# Substitutions in an antibody Fv against an Omegavirus DNA-binding protein

The target was a DNA-binding protein from Omegavirus, possibly a single domain of it. Its site comprised two helical stretches and their connecting loop, with aromatic and aliphatic side chains beside an acidic patch.

Target sequence: MPGIEPVPGTQSKLESKGTGTMDITALISTASEGLAWLEENADTAELDALRTRRGEARAAAHRAFVHANDDEDFNRAYDLLIAIDRY

Starting Fv: VH: EVQLVQSGAEVKKPGESLKISCKGSGYSLTDDPIGWVRQMPGKGLEWMGDIIPETSATTYSEKFKVQVTISADKSISTAYLQWSSLKASDTAMYYCARIMRDSGGSSIRVYDYWGQGTLVTVSS VL: DIVMTQTPLSLSVTPGQPASISCRSSQSLVDSGGRIYLHWYLQKPGQSPQLLIYKNSNRFSGVPDRFSGSGSGTDFTLKISRVEAEDVGVYYCSQSIQYPWTFGQGTKVEIK

Computed backbone of the complex, before any changes:
């Protein structure tokens, strides 16, 4: 998977959940939930928390973008990447 | 009119670095994924990777992942392809191309406009 | 990676006659909604590739109606109903259903 890296120390867990089952819907849901958290918490959360949550959401959206098998998921993942990048 | 304008031909020696560019004209590059495609002399087309200039999210073909860096500067509507150390086997034509948009603004996963190409020649 | 195989690799055609190019993929190019991610490009001598047909059967803007695409699954065909001198060049099929996007080897079309 070019451009997508699991968090160090969690690779086997992510691979058994993410790479063993490339669930685009789950990736999009993870990215969407992360975006919603950023929308709610950007003004009040600590910078380290913002960076971590943004990074996680972005990684999920990018994996969905790379592995999308249709235009709808491709465009949804693209829109999430753009929105998350603003935070 | 939408155009992708690439930097000019390069003649380099093995071991030298190089950065070639692809600039959008007639529209902003920031909204469209931009792909890079290699064509070796007398050969076919090979997808190298793409980038979303707005976010710098970059996807590479595994073949090229360690060979090149794809980047963008959204403020000047420009995407880049870069080598830190050229090899003679990097001699080729390099094209940039953009993802097509439908009338509603959604991406159609195909390249509709291509740059004119940048010929890179690497020899002693 | 999805392998794209074109036949023939070279085609010599009398002006005004039809031409047909086959493209086969190692995996289906059809998504769950029935959409087809097979495209055709033409690279005229000395030029960049240009889009001809996208998603199997849709002609790109400005492409003459003598060009048509058909097929499904793993087997696709580009047809030129009446070849003209301006149609010379190398034709490539390409898939975009999954990364890395891949191209066929190309079919060189010449006028004899």
């Amino acid at each position: 998977m070019p451009g997508i890296e699991p968090v160090p120390g969690t690779q086997s867990k992510l691979e058994s959940k993410g790479t063993g089952t490339m669930d685009i819907t789950a990736l999009i849901s993870t990215a969407s939930e992360g975006l919603a958290w950023l929308e709610e918490n950007a003004d009040t959360a600590e910078l380290d928390a913002l960076r971590t949550r943004r990074g996680e959401a972005r990684a999920a959206a990018h994996r969905a973008f790379v592995h999308a098998n249709d235009d709808e998921d491709f465009n949804r993942a693209y829109d999430l990447l753009i929105a998350i990048d603003r935070y | 009119e939408v155009q992708l304008v690439q930097s000019g031909a390069e003649v380099k020696k093995p071991g030298e670095s190089l950065k070639i560019s692809c600039k959008g004209s007639g529209y902003s590059l920031t909204d469209d994924p931009i792909g890079w495609v290699r064509q070796m002399p007398g050969k076919g087309l090979e997808w190298m990777g793409d980038i979303i200039p707005e976010t710098s999210a970059t996807t590479y073909s595994e073949k090229f992942k360690v060979q090149v860096t794809i980047s963008a500067d959204k403020s000047i509507s420009t995407a880049y392809l870069q080598w830190s150390s050229l090899k003679a086997s990097d001699t080729a034509m390099y094209y940039c191309a953009r993802i097509m948009r439908d009338s509603g603004g959604s991406s159609i996963r195909v390249y509709d406009y291509w740059g004119q190409g940048t010929l890179v020649t690497v020899s002693s | 990676d999805i392998v794209m195989t074109q036949t023939p690799l070279s085609l010599s055609v009398t002006p005004g006659q039809p031409a047909s190019i086959s493209c086969r993929s190692s995996q289906s190019l059809v998504d769950s909604g029935g959409r087809i991610y097979l495209h055709w490009y033409l690279q005229k001598p000395g030029q960049s590739p240009q889009l001809l047909i996208y998603k199997n059967s849709n002609r790109f803007s400005g492409v003459p109606d003598r060009f048509s695409g058909s097929g499904s699954g793993t087997d696709f065909t580009l047809k030129i109903s009446r070849v003209e001198a301006e149609d010379v060049g190398v034709y490539y099929c390409s898939q975009s259903i999954q990364y890395p996007w891949t191209f066929g080897q190309g079919t060189k079309v010449e006028i004899k």

All structures and binding effects were computed from modelled interfaces, not measured. Binder residues are marked HC (heavy chain) or LC (light chain) and numbered sequentially along each chain; unmarked residues belong to the target. Each round tested a substitution in the incumbent, the best design up to that point.

Round 1. With HC Arg109Ile in place, the binder was predicted to fall far short of the incumbent. In CDR-H3, the arginine had formed a salt bridge with Asp71, hydrogen-bonded to the backbones of Ala68 and Asn69, and rested against Asp70 and Phe74. The variant could not be placed reliably, but an isoleucine side chain offers neither charge nor hydrogen-bond donors, which probably explained the loss.

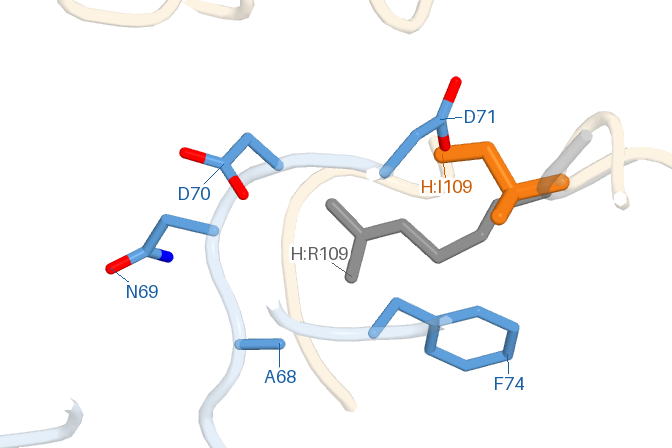
HC Arg109Ile, laid onto the earlier pose, near Ala68, Asn69, Asp70, Asp71 and Phe74, with the old side chain gray, the new one orange and target residues blue. Throughout, dashed lines are the polar contacts of just the one model drawn; the text follows the consensus of the predictions, so the two can differ.

Round 2. The substitution HC Ser56Ile loosened the binder's predicted hold on the target. This CDR-H2 serine had only grazed Arg58, and the variant yielded no dependable pose. The contacts did not explain the decline.

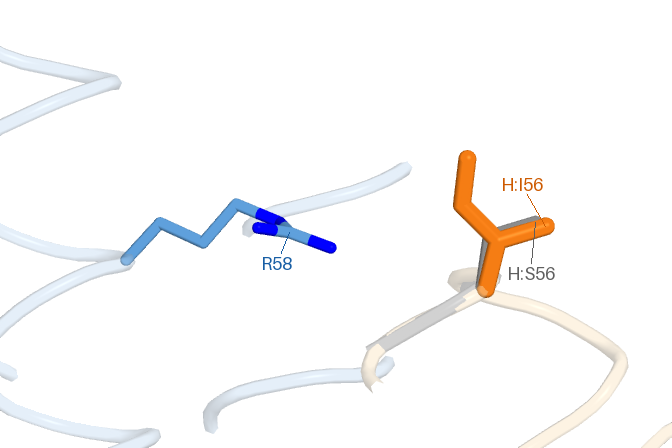
HC Ser56Ile beside target Arg58.

Round 3. In the LC Arg35Tyr variant, predicted recognition was about equal to the incumbent's. The CDR-L1 arginine's salt bridge with Glu72 disappeared, and tyrosine found no lasting contact. Meanwhile, HC Arg109 gained packing against Asn69 and a backbone hydrogen bond to Asp71, which may have compensated. The substitution was not kept.

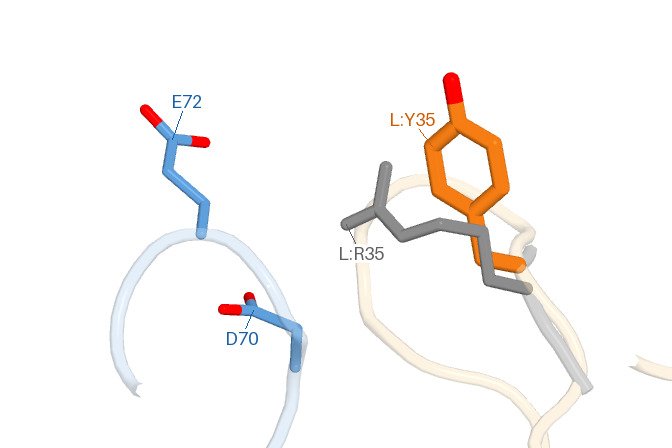
LC Arg35Tyr with target Asp70 and Glu72.

Round 4. With LC Asp31Arg, the binder was expected to underperform the incumbent by a wide margin. The CDR-L1 aspartate had lain against Asp70 despite their like charges, so a positive residue might have seemed a better partner. No trustworthy pose emerged to explain the result, though the longer arginine may have lacked room.

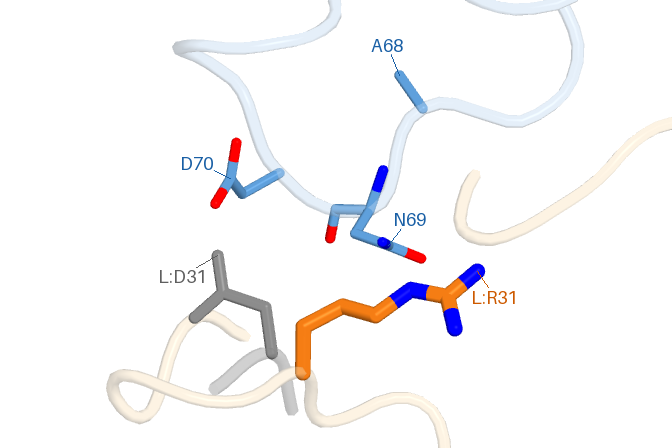
LC Asp31Arg near target Ala68, Asn69 and Asp70.

Round 5. HC Ser106Arg tightened the modelled hold, and the variant became the incumbent. Serine at this CDR-H3 position had scarcely reached Asn75. Arginine packed against that residue, hydrogen-bonded to its backbone and formed a salt bridge with Asp79, while HC Arg109 added a backbone hydrogen bond to Asp71. Greater reach and a complementary charge plausibly both contributed.

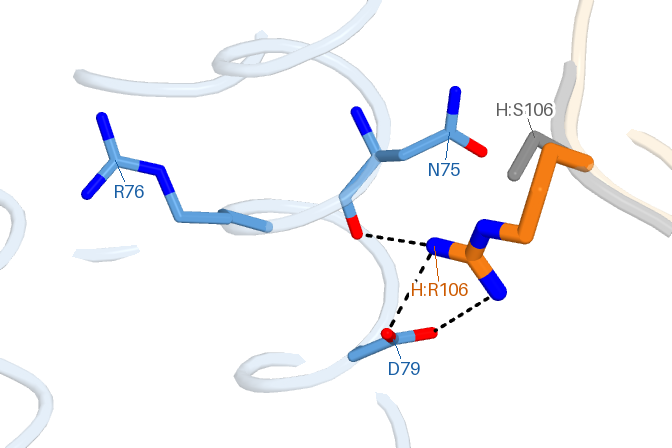
HC Ser106Arg with target Asn75, Arg76 and Asp79, the old binder laid onto the new pose.

Round 6. In the HC Thr58Val variant, computed recognition was essentially unchanged, and the incumbent stayed. Both side chains, similar in size and shape, only brushed His62 from CDR-H2. The threonine hydroxyl therefore seemed to contribute little.

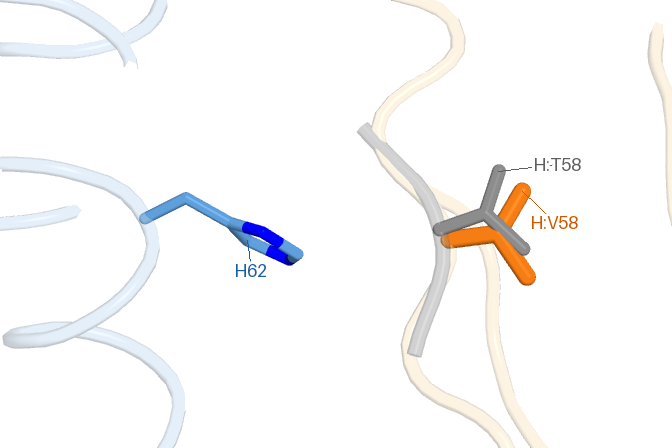
HC Thr58Val beside target His62.

Round 7. With HC Thr55Arg in place, the binder was predicted to trail the incumbent badly. The CDR-H2 threonine had made a backbone hydrogen bond to Arg58 and nestled against Leu81, Ile82 and Asp85. The variant's placement was uncertain, but a long, charged side chain probably fitted this partly hydrophobic spot poorly, even with an aspartate nearby.

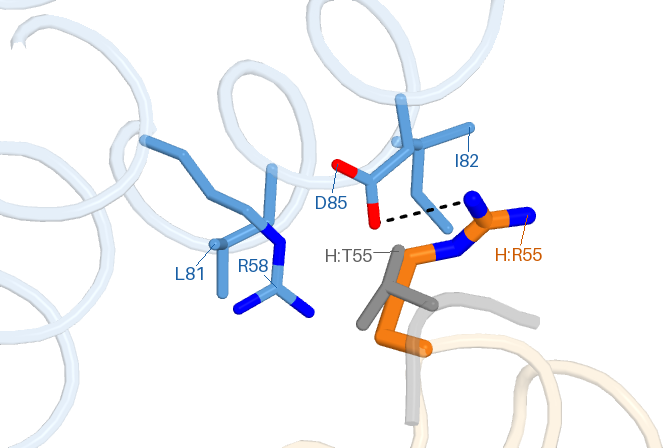
HC Thr55Arg among target Arg58, Leu81, Ile82 and Asp85.

Round 8. HC Ser107Leu made the predicted hold far tighter and was carried forward. The CDR-H3 serine had contacted Phe74 and formed a backbone hydrogen bond to Asn75. Leucine preserved both interactions and extended the packing to Asn75 and Tyr78. Elsewhere, HC Ile99 came against Phe74, and HC Arg109 lost its backbone bond to Asp71. Fuller coverage of the aromatic surface was the likely source of the gain.

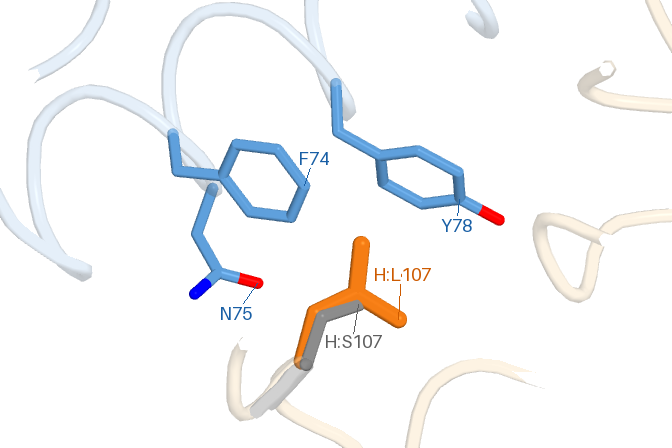
HC Ser107Leu with target Phe74, Asn75 and Tyr78.

Round 9. In the HC Ile52Phe variant, predicted recognition was poorer than in the incumbent. Phenylalanine retained the CDR-H2 isoleucine's contacts with Phe65 and Tyr78 and added Phe74. However, Tyr78 lost its backbone hydrogen bond with HC Asp31 and its packing with HC Pro33, engaging HC Glu54 and HC Thr55 instead. The bulkier ring appeared to disturb a more favorable arrangement around Tyr78.

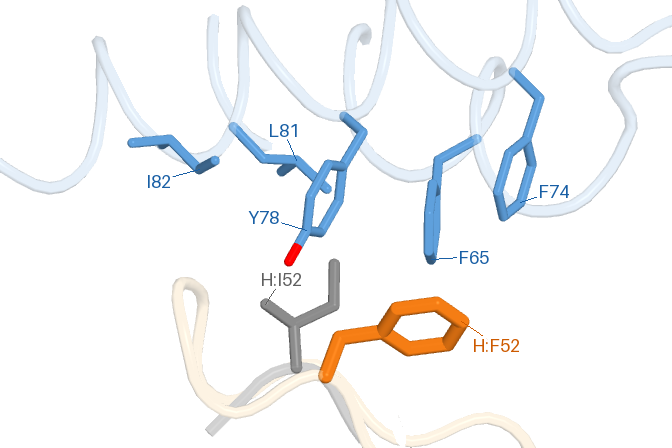
HC Ile52Phe among target Phe65, Phe74, Tyr78, Leu81 and Ile82.

Round 10. With LC Ile97Ser, the binder was computed to roughly match the incumbent, which was retained. The CDR-L3 isoleucine had made a backbone hydrogen bond to Asn69, whereas serine merely skimmed Ala68. Packing of HC Ile99 on Phe74 and of HC Arg109 on Asn69 also lapsed, suggesting that these contacts carried little weight.

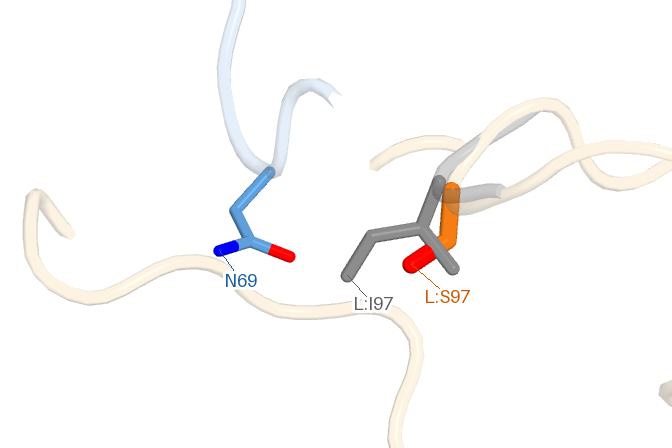
LC Ile97Ser beside target Asn69.

Round 11. HC Pro33Val strengthened the predicted hold and entered the incumbent. Proline in CDR-H1 had lain against Tyr78, while valine touched both Tyr78 and Phe65. A small branched side chain spanning the two rings may have improved hydrophobic packing. The pose also shifted, and HC Arg109 lost its packing against Asn69, so the effect need not have been purely local.

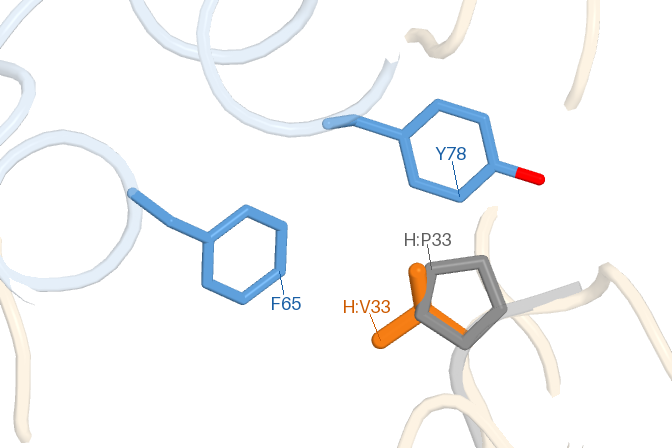
HC Pro33Val with target Phe65 and Tyr78, the old binder laid onto the new pose.

Round 12. In the HC Ser56Arg variant, modelled recognition was on a par with the incumbent's, and serine remained. Like serine, arginine made only glancing contact with Arg58. Size alone thus seemed unlikely to explain round 2, where isoleucine's branching or hydrophobicity may have mattered more.

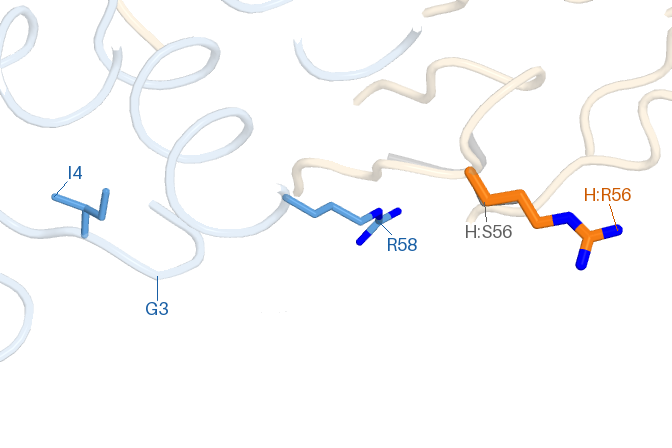
HC Ser56Arg near target Gly3, Ile4 and Arg58.

Round 13. With HC Ile99Val in place, the binder was predicted to perform much like the incumbent, which stood. The shorter CDR-H3 side chain largely withdrew from Phe74. HC Arg109 exchanged its salt bridge with Asp71 for packing and lost its bond to the Asn69 backbone, while LC Ile97 gained packing on Asn69. These changes were apparently minor or offset one another.

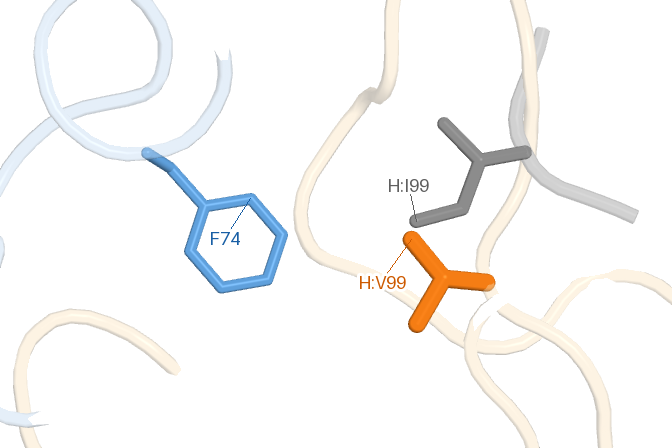
HC Ile99Val beside target Phe74.

Round 14. HC Leu107Thr left the computed hold far looser. Threonine kept the Phe74 contact and the backbone hydrogen bond to Asn75 but no longer reached Tyr78. It added another hydrogen bond to Asn75, and HC Arg106 gained one to that residue's backbone. These polar gains apparently could not replace the packing on Tyr78, which serine had also lacked.

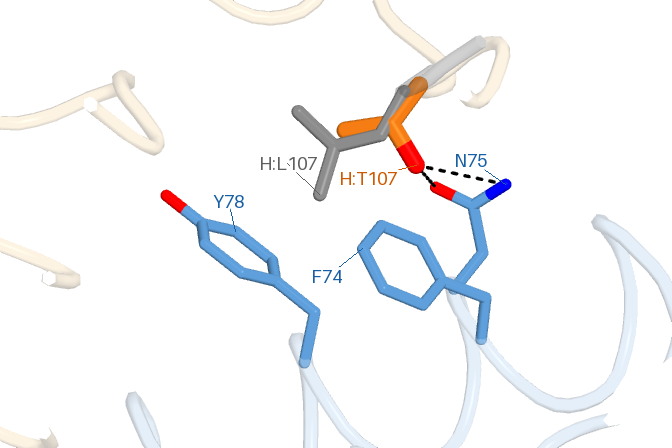
HC Leu107Thr with target Phe74, Asn75 and Tyr78.

Round 15. In the HC Glu54Arg variant, expected recognition was about the same, so the incumbent was kept. Both residues leaned on Ile82 from CDR-H2, and arginine removed the like-charge pairing with Asp85 without forming a salt bridge. That repulsion had probably cost little.

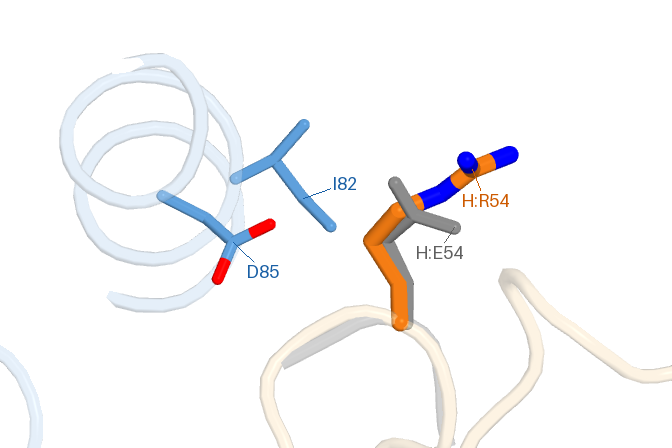
HC Glu54Arg near target Ile82 and Asp85.

Round 16. With HC Leu107Gln, the binder was predicted to roughly equal the incumbent, and leucine stayed. Glutamine preserved the packing on Phe74 and Tyr78 and the backbone bond to Asn75, adding a further hydrogen bond to Asn75. Since this polar residue served where the shorter serine and threonine had fared much worse, reaching Tyr78 seemed more important than hydrophobicity itself.

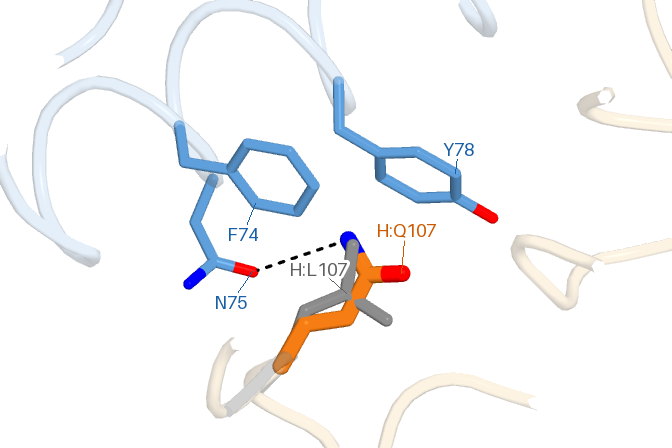
HC Leu107Gln with target Phe74, Asn75 and Tyr78.

The best design overall was the incumbent established in round 11, carrying HC Pro33Val + HC Ser106Arg + HC Ser107Leu. It was predicted to bind far better than the starting Fv, and its interface was modelled with confidence.

Final Fv: VH: EVQLVQSGAEVKKPGESLKISCKGSGYSLTDDVIGWVRQMPGKGLEWMGDIIPETSATTYSEKFKVQVTISADKSISTAYLQWSSLKASDTAMYYCARIMRDSGGRLIRVYDYWGQGTLVTVSS VL: DIVMTQTPLSLSVTPGQPASISCRSSQSLVDSGGRIYLHWYLQKPGQSPQLLIYKNSNRFSGVPDRFSGSGSGTDFTLKISRVEAEDVGVYYCSQSIQYPWTFGQGTKVEIK

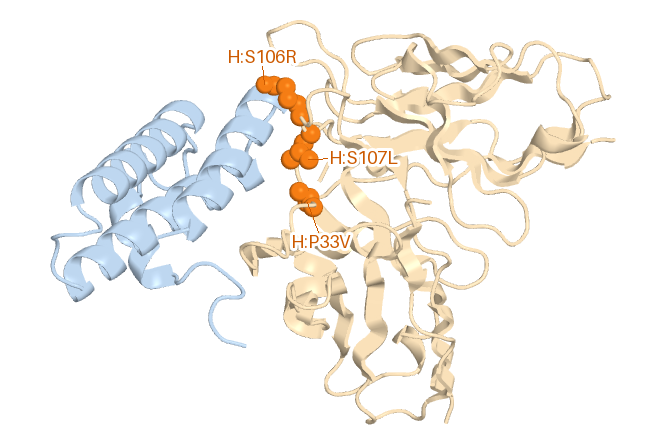
The final complex, with the target pale blue, the binder pale orange and side chains differing from the start shown as orange spheres.

Overall, the predictions favored close coverage of target Phe65, Phe74 and Tyr78. This meant valine at HC 33, isoleucine at HC 52 and a side chain at HC 107 long enough to reach Tyr78, such as leucine or glutamine. They also favored compact threonine at HC 55 and arginine at HC 109, where it engaged the loop backbone and acidic patch. Arginine was preferred at HC 106 too, although the final model retained only its packing on Asn75, leaving the value of the Asp79 salt bridge uncertain.

The choices to avoid, by the same predictions, were short side chains at HC 107, phenylalanine at HC 52, isoleucine at HC 56 or HC 109, and arginine at HC 55 or LC 31. A nearby acidic target residue was not sufficient reason to add positive charge, which appeared to help only where the side chain also fitted.